The target was a putative PadR family transcriptional regulator from Actinomycetes.

Target sequence, possibly one domain of the protein: MADQTWPGDWLRGPLVLAVMRILLDGPTYGYAIGTRLEEAGLGSIKGGTLYPLLSRLDASGLVVTQWEQGEGGPGRKYFELTPEGRADFAARSAQWCEFARLTTTFIGEAGS

Starting nanobody, numbered sequentially along the chain: QVKLEESGGGLVQAGGSLRLSCAASERTAVSLDMAWFRQAPGAEREFVAVITSTRGITYYADSVKGRFTISRDNAKVTVYLQMNNLKREDTAVYFCAVEDSERGDNINDRFGYWGQGTQVTVSS

Co-folded model of the target and the binder:
């Protein structure tokens, strides 16, 4: 990690996309999502931010939140994209990437 | 800080019923999973039931399936445990718990906010 902490308002838009990107690789647990976000350079995202975001995705039908079945009861809490979630990610990530490309180019012109 | 207040415990004959309630102090609890655990004398605290925040999906320990029902009322920020066909082995202190977003993902490690407990005693 580059020891960078990004301004919080920069993450507001893309954080949901980053979480959904992680879930494209399959169902996983909250700890693993947090670890993947940090490894991607997005900083240490607290559960107080991550879980309400996941809950909103669940309420919108884009993610399902479930407790895995284990011995004698549930095991771990996991998250999985729905087919609607995969479609939403594809559309919104394409839009975000184009916006980011244009913004970066425009802002960078001031240095050249 | 979420503070939790359980009620509804007591003495009941085997085969009887009780309904436990647990009110949370903060509305933020409505976005979090809520659960019941129990602890018999000399035993470790064990999972009883959990209900998810968004879809109200319920999961139970095998020992209580079919007899206990967890439910929640988000307007009152309250979780309930309806306990039917009670058995002597259900005797325990019952604890209400709310999910702590900063903890691990395992059912036994996920909950960080706890009530003081309410005693349920099932007589033969």
């Amino acid at each position: 990690m580059a020891d960078q902490t990004w301004p919080g308002d920069w993450l507001r838009g893309p954080l949901v996309l980053a979480v959904m990107r992680i879930l494209l690789d399959g169902p996983t647990y909250g700890y693993a999502i947090g670890t993947r976000l940090e490894e991607a350079g997005l900083g240490s995202i607290k559960g107080g931010t991550l879980y309400p975001l996941l809950s909103r995705l669940d309420a919108s039908g884009l993610v399902v939140t479930q407790w895995e079945q284990g011995e004698g009861g549930p095991g771990r809490k996991y998250f999985e994209l729905t087919p609607e979630g995969r479609a939403d990610f594809a559309a919104r990530s394409a839009q975000w990437c184009e916006f980011a490309r244009l913004t970066t180019t425009f802002i960078g012109e001031a240095g050249s | 800080q979420v503070k939790l207040e359980e009620s509804g415990g007591g003495l009941v004959q085997a085969g009887g019923s009780l309904r436990l309630s647990c009110a949370a102090s903060e509305r933020t609890a409505v976005s979090l999973d809520m659960a019941w655990f129990r602890q018999a004398p000399g035993a470790e605290r064990e999972f009883v039931a959990v209900i998810t925040s968004t879809r109200g999906i319920t999961y139970y320990a095998d020992s209580v399936k079919g007899r206990f029902t967890i439910s929640r009322d988000n307007a009152k920020v309250t979780v309930y445990l309806q306990m039917n066909n009670l058995k002597r082995e259900d005797t325990a202190v019952y604890f209400c718990a709310v999910e702590d977003s900063e903890r691990g993902d395992n059912i036994n490690d996920r909950f960080g906010y706890w009530g003081q407990g309410t005693q349920v005693t099932v007589s033969s």

The effect of each sequence change was inferred from modelling, so structures and outcomes alike were computed rather than measured.

We begin with T54I in the binder's CDR2 and I107R in its CDR3. In silico, the pair sharply lowered affinity relative to the starting design, our baseline. T54 had hydrogen-bonded to the target's D58, which an isoleucine side chain cannot do. I107 had rested against the target's W67 and P74, a largely nonpolar surface that may suit a charged arginine poorly. The variant had no reliable pose, and either substitution could have been responsible.

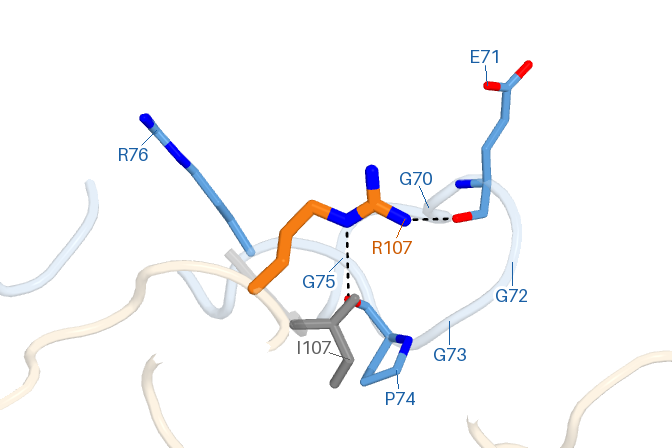
I107R beside target residues G70 to R76, with the old side chain in gray, the new one in orange and the target in blue. Each close-up shows one of several predicted models, with close polar atoms joined by dashes; some don't hold up in repeat predictions, and the text doesn't count them.

Next came D105E and R110T, both in CDR3. The predicted binding verdict was much worse. Look at what the binder's D105 had been doing: it hydrogen-bonded to the target's Y51 and to the backbone of G30 and Y31, while its own backbone paired with that of K77. Glutamate keeps the charge but may reach too far for that network. Threonine, meanwhile, is probably too short to reach the target's Y51 and W67 as R110 had. No dependable complex emerged to tell these explanations apart.

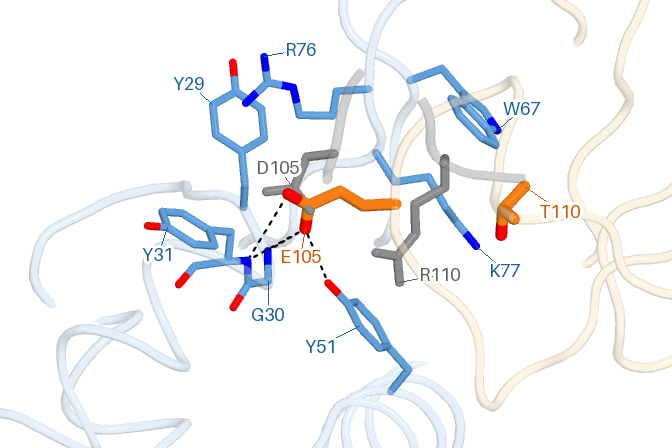
D105E and R110T, with target residues including G30, Y31, Y51, W67 and K77.

Where T52I in CDR2 and D105W in CDR3 were made, the binder's computed affinity fell steeply, and its placement became uncertain. T52 had only grazed the target's W67, so I would suspect the tryptophan first, though it was not tested alone. A bulky ring cannot accept hydrogen bonds from the target's backbone as aspartate did. The starting design remained the baseline.

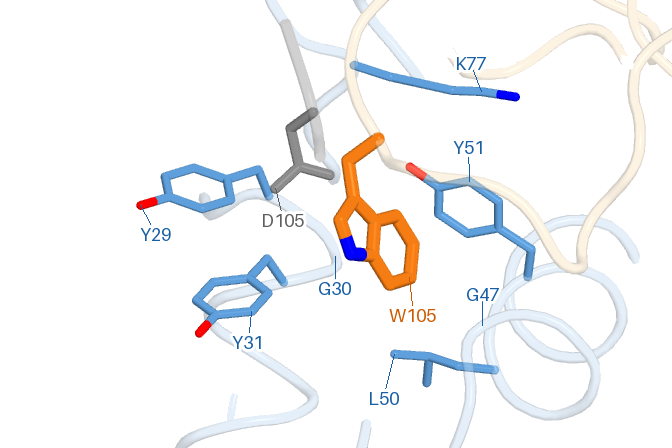
D105W among target residues including Y29, G30, Y31 and Y51.

Looking at I57R in CDR2 with I107F in CDR3, the predicted verdict was favorable. I57 had hardly reached the target's T65, whereas arginine lay against Q66 and hydrogen-bonded to it. F107 kept isoleucine's contacts with the target's W67 and P74 and its backbone bond to G75, and an aromatic ring plausibly suits those two ring-shaped neighbors.

Other contacts shifted too. The binder's F47 gained packing on the target's G73, and D105 on Y51. In exchange, the binder's V50 and Y59 lost packing on the target's W67 and P74 respectively, and R55 lost its salt bridge to D58. The two substitutions shared the credit, and both entered the baseline.

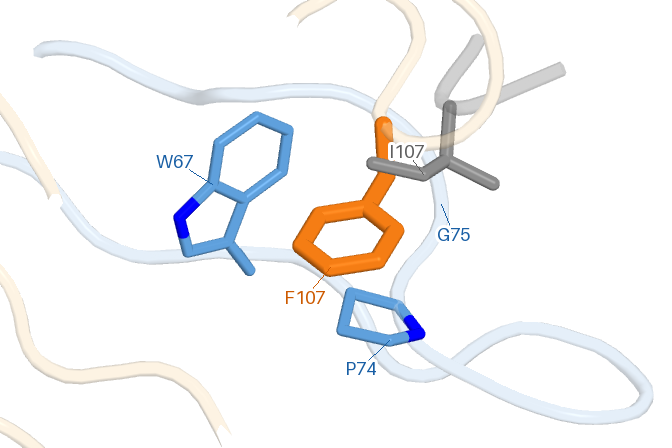
I107F beside the target's W67, P74 and G75.

Then we had E102Y and N106E in CDR3. In silico, they left affinity about where it was. Tyrosine kept glutamate's contact with the target's G48 and added P52. Glutamate at binder position 106 settled against the target's R76, which asparagine had only brushed, but formed no salt bridge. The extra contact brought no clear benefit, and the pair was set aside.

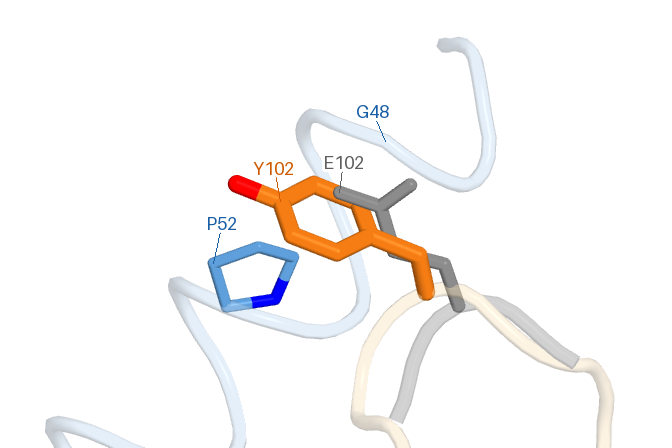
E102Y beside the target's G48 and P52.

For S31F in CDR1 with S101P in CDR3, the modelled binding verdict was steady. Phenylalanine reached the target's A59, where serine had made no lasting contact, but an alanine offers a ring little surface. Proline, like the serine before it, only skimmed the target's Y51 and S55. The baseline stayed as it was.

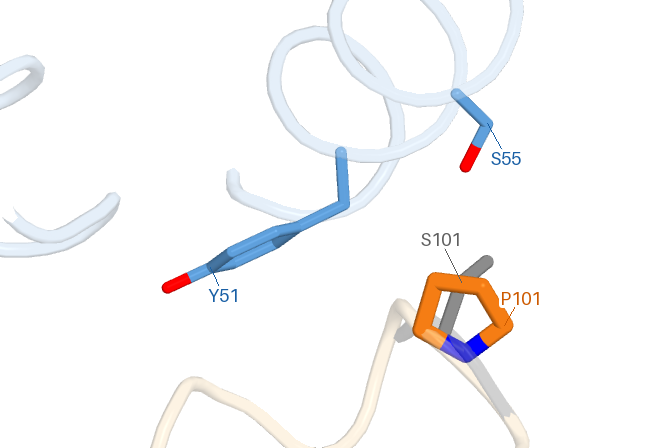
S101P near the target's Y51 and S55.

Where E99Y was made in CDR3, predicted affinity dropped a long way. This was a single substitution, so the lesson was clearer. E99 had formed a salt bridge with the target's K77, and tyrosine gave that up to lean on W67. The binder's R57 also lost its hydrogen bond to the target's Q66 and picked up contact with V64. I infer that aromatic packing could not replace a negative charge facing that lysine.

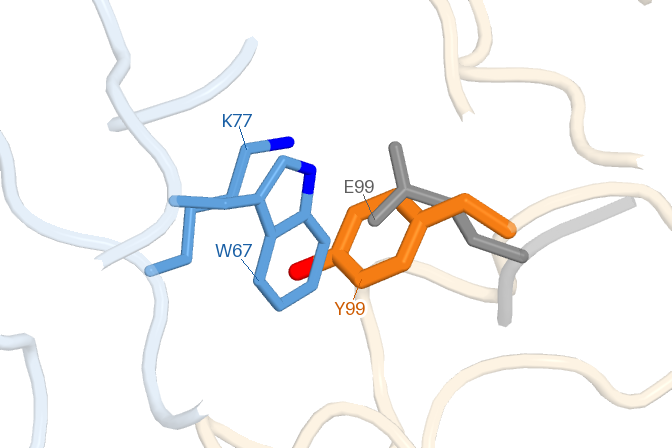
E99Y with the target's W67 and K77.

Looking at T54I in CDR2 with E99Q in CDR3, the computed verdict was strongly unfavorable, and no convincing pose was found. Glutamine is close to glutamate in shape but neutral, so it cannot form the salt bridge to the target's K77. That fitted the tyrosine result. However, isoleucine also removed the hydroxyl that bonded to the target's D58, so the charge alone could not be blamed.

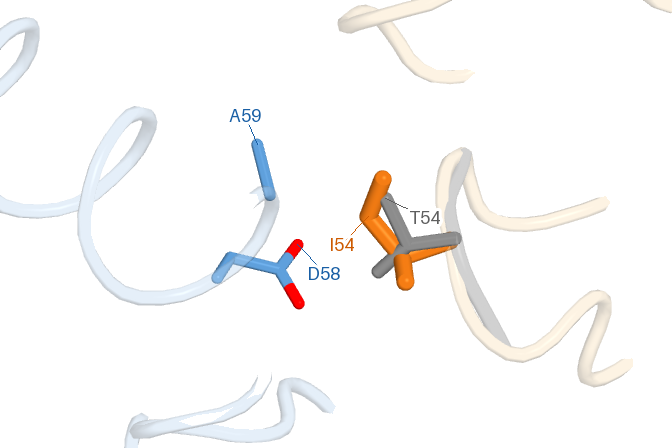
T54I beside the target's D58 and A59, with the variant laid onto the earlier design's pose.

The next variant combined R57K in CDR2 with G104N in CDR3. In silico, it lowered affinity. Lysine kept the positive charge but scarcely met the target's Q66, losing both arginine's packing and its hydrogen bond. At binder position 104, either residue made only glancing contact with the target's Y51. The lost hold on Q66 was a plausible cause, though replacing a flexible glycine might also have strained the loop.

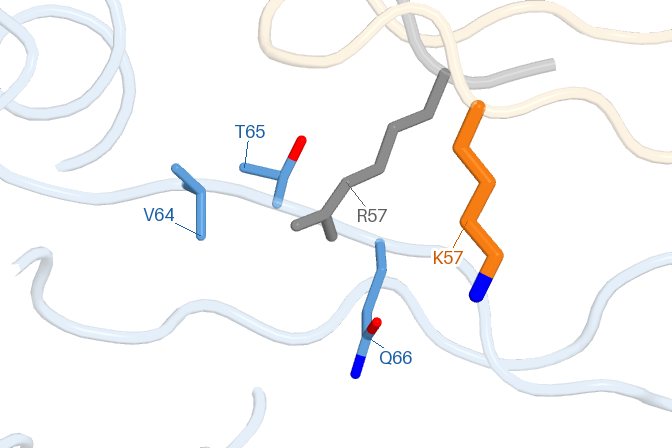
R57K beside the target's V64, T65 and Q66.

With S101P and E102Y together in CDR3, the predicted binding verdict improved. You have seen each in a different pair that made little difference. Here tyrosine packed against the target's P52, where glutamate had touched G48, and proline stayed at the fringe of Y51 and S55. The binder's T54 lost its packing on the target's D58. Perhaps proline stiffened the loop and helped present the neighboring ring, but the contacts did not establish that. Both substitutions joined the baseline.

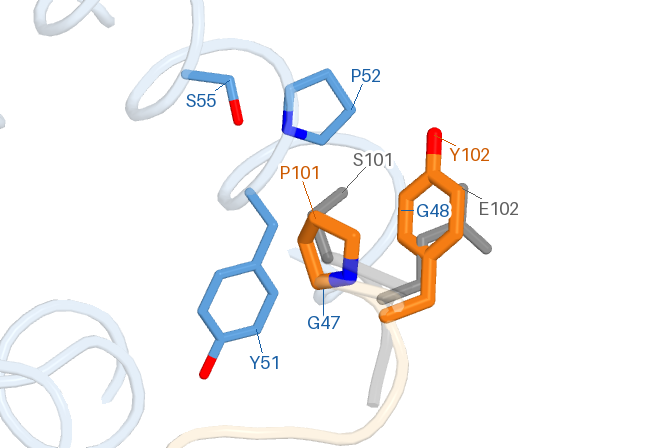
E102Y and S101P with the target's G47, G48, Y51, P52 and S55.

Where P101L and N106G were made in CDR3, modelled affinity plunged, and the binder could not be placed reliably. Neither old residue had more than faint contact with the target, so lost contacts did not explain this. Removing a proline and adding a glycine both free the backbone, which may have loosened the loop carrying the binder's D105 and F107.

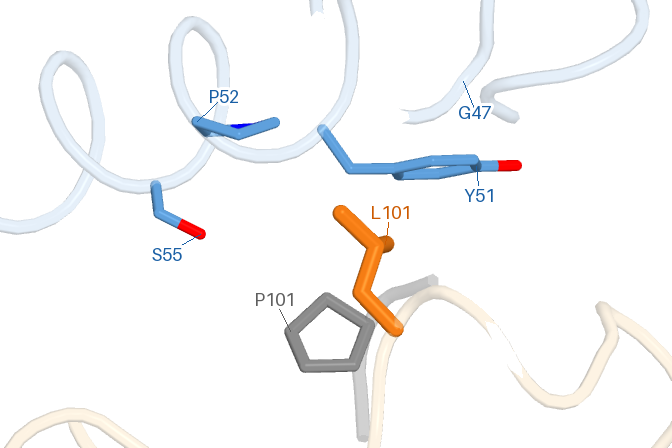
P101L near the target's G47, Y51, P52 and S55, with the variant laid onto the earlier design's pose.

Looking at D105M and F107W in CDR3, the predicted verdict was heavily unfavorable, again without a trustworthy pose. Methionine has no carboxylate to take up the hydrogen bonds to the target's G30, Y31 and Y51. Tryptophan might also have been too large for the spot beside the target's W67 and P74, but its own effect could not be separated.

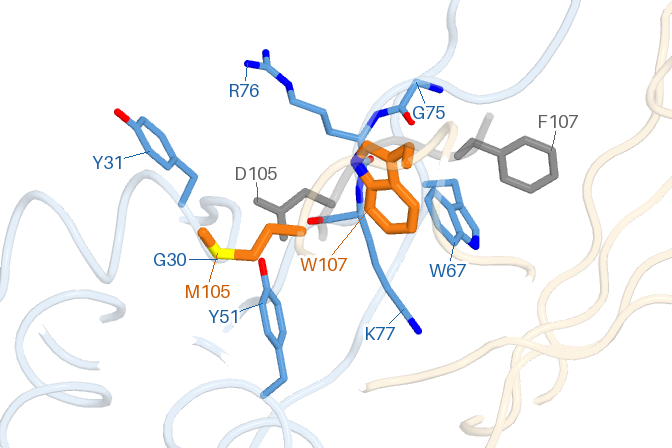
D105M and F107W with target residues including G30, Y31, Y51, W67 and G75, the variant laid onto the earlier design's pose.

Then came R110K, alone, in CDR3. In silico, it raised affinity. In the baseline, R110 lay against the target's W67 but held its positive charge near the target's K77. Lysine kept the packing without that close approach, so although it is also positive, it probably eased the repulsion. Elsewhere, the binder's S53 gained a hydrogen bond to the target's D58, while the binder's D33 came near that same negative charge. This variant became the baseline.

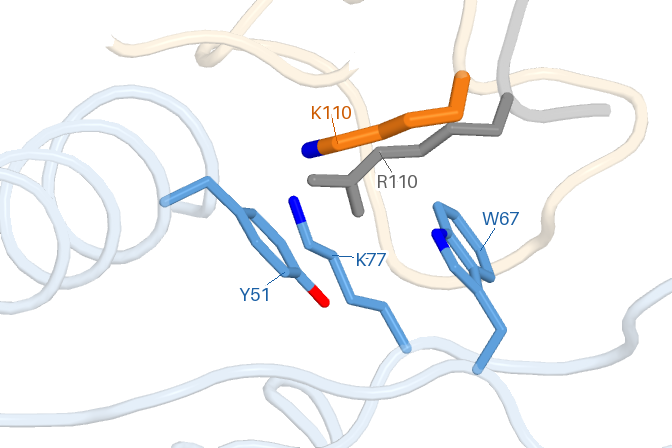
R110K with the target's Y51, W67 and K77.

For N106E by itself in CDR3, the computed binding verdict held steady. Asparagine had lightly touched the target's W67, G75 and R76, and glutamate again rested on R76 without a salt bridge. Placing opposite charges side by side apparently earned little here, and the baseline kept its asparagine.

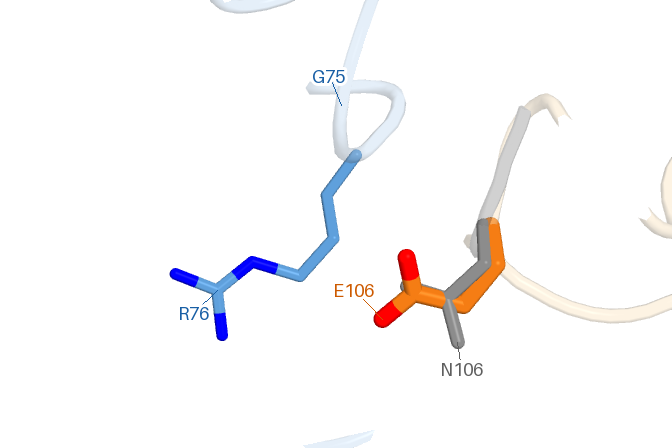
N106E beside the target's G75 and R76.

Where R57L was made in CDR2, predicted affinity was roughly preserved. Leucine still packed against the target's Q66, without a hydrogen bond. The binder's Y59 traded packing on the target's Q66 for P74, and the binder's D33 no longer sat close to the target's D58. Arginine's charge and hydrogen bond therefore seemed dispensable. Packing may have mattered more, since arginine and leucine provided it while isoleucine and lysine had not. Arginine stayed in the baseline.

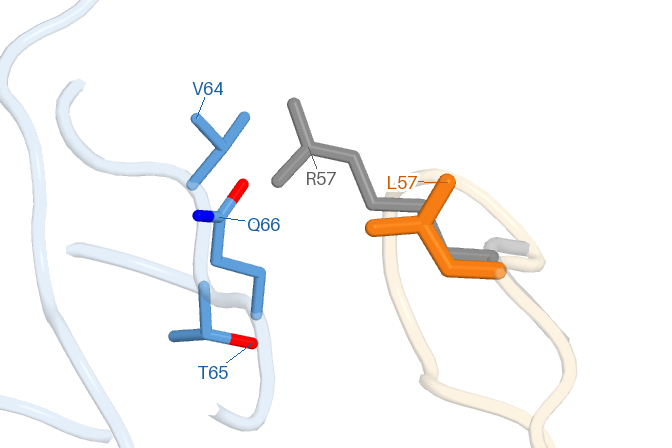
R57L beside the target's V64, T65 and Q66.

Looking at R55K in CDR2 with D105M in CDR3, the modelled verdict was very unfavorable, with no credible pose. By then R55 simply rested on the target's V64, and lysine was a conservative replacement. The likelier cause was, once more, the loss of aspartate's hydrogen bonds to the target's G30, Y31 and Y51.

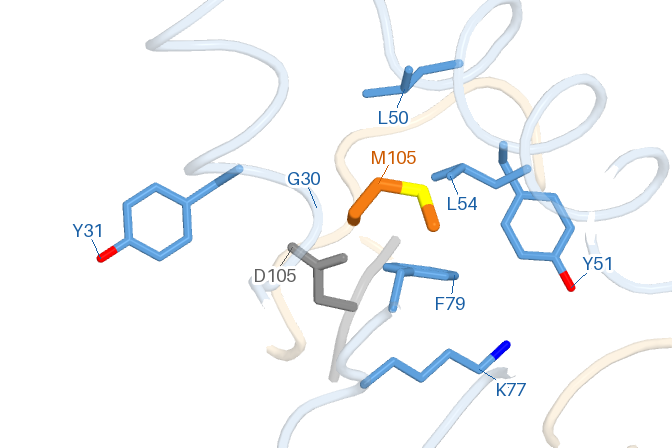
D105M among target residues including G30, Y31, Y51 and K77.

The best design overall was thus the baseline carrying I57R, S101P, E102Y, I107F and R110K. It was predicted to bind far better than the start, with a confidently modelled interface.

Its sequence was: QVKLEESGGGLVQAGGSLRLSCAASERTAVSLDMAWFRQAPGAEREFVAVITSTRGRTYYADSVKGRFTISRDNAKVTVYLQMNNLKREDTAVYFCAVEDPYRGDNFNDKFGYWGQGTQVTVSS

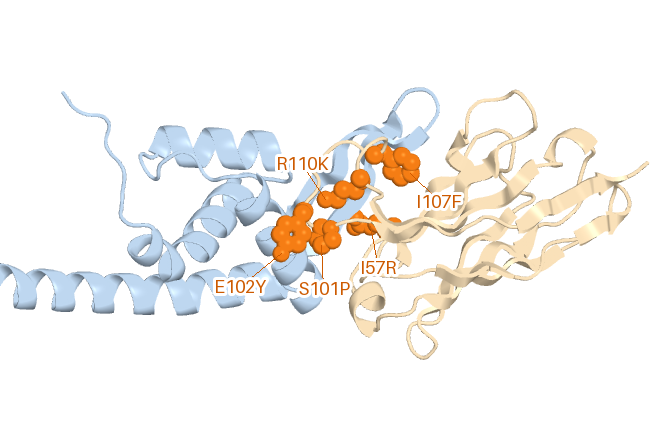
The whole final complex, with the target in pale blue, the binder in pale orange and the side chains that differ from the start as orange spheres.

So what does this target want? The predictions favored, above all, two acidic residues in the binder's CDR3. E99 paired with the target's K77, as did D33 from CDR1, and the short D105 side chain hydrogen-bonded to the target's G30, Y31 and Y51. Every variant that replaced E99 or D105 fared far worse, though D105 was never changed alone.

Around the target's W67 and P74, the predictions favored phenylalanine at binder position 107 and lysine over arginine at 110, with the binder's untested F47 and Y59 adding aromatic packing. They also favored a side chain at binder position 57 that lies against the target's Q66, and proline with tyrosine at 101 and 102, near the target's P52. The binder's S53 and T54 offered hydroxyls to the target's D58.

By the same predictions, I would avoid neutralizing E99, lengthening D105 or crowding the target's K77 with positive charge, and I would be wary of making T54 nonpolar or loosening CDR3. Added contacts with the target's A59 or R76 brought no clear computed gain.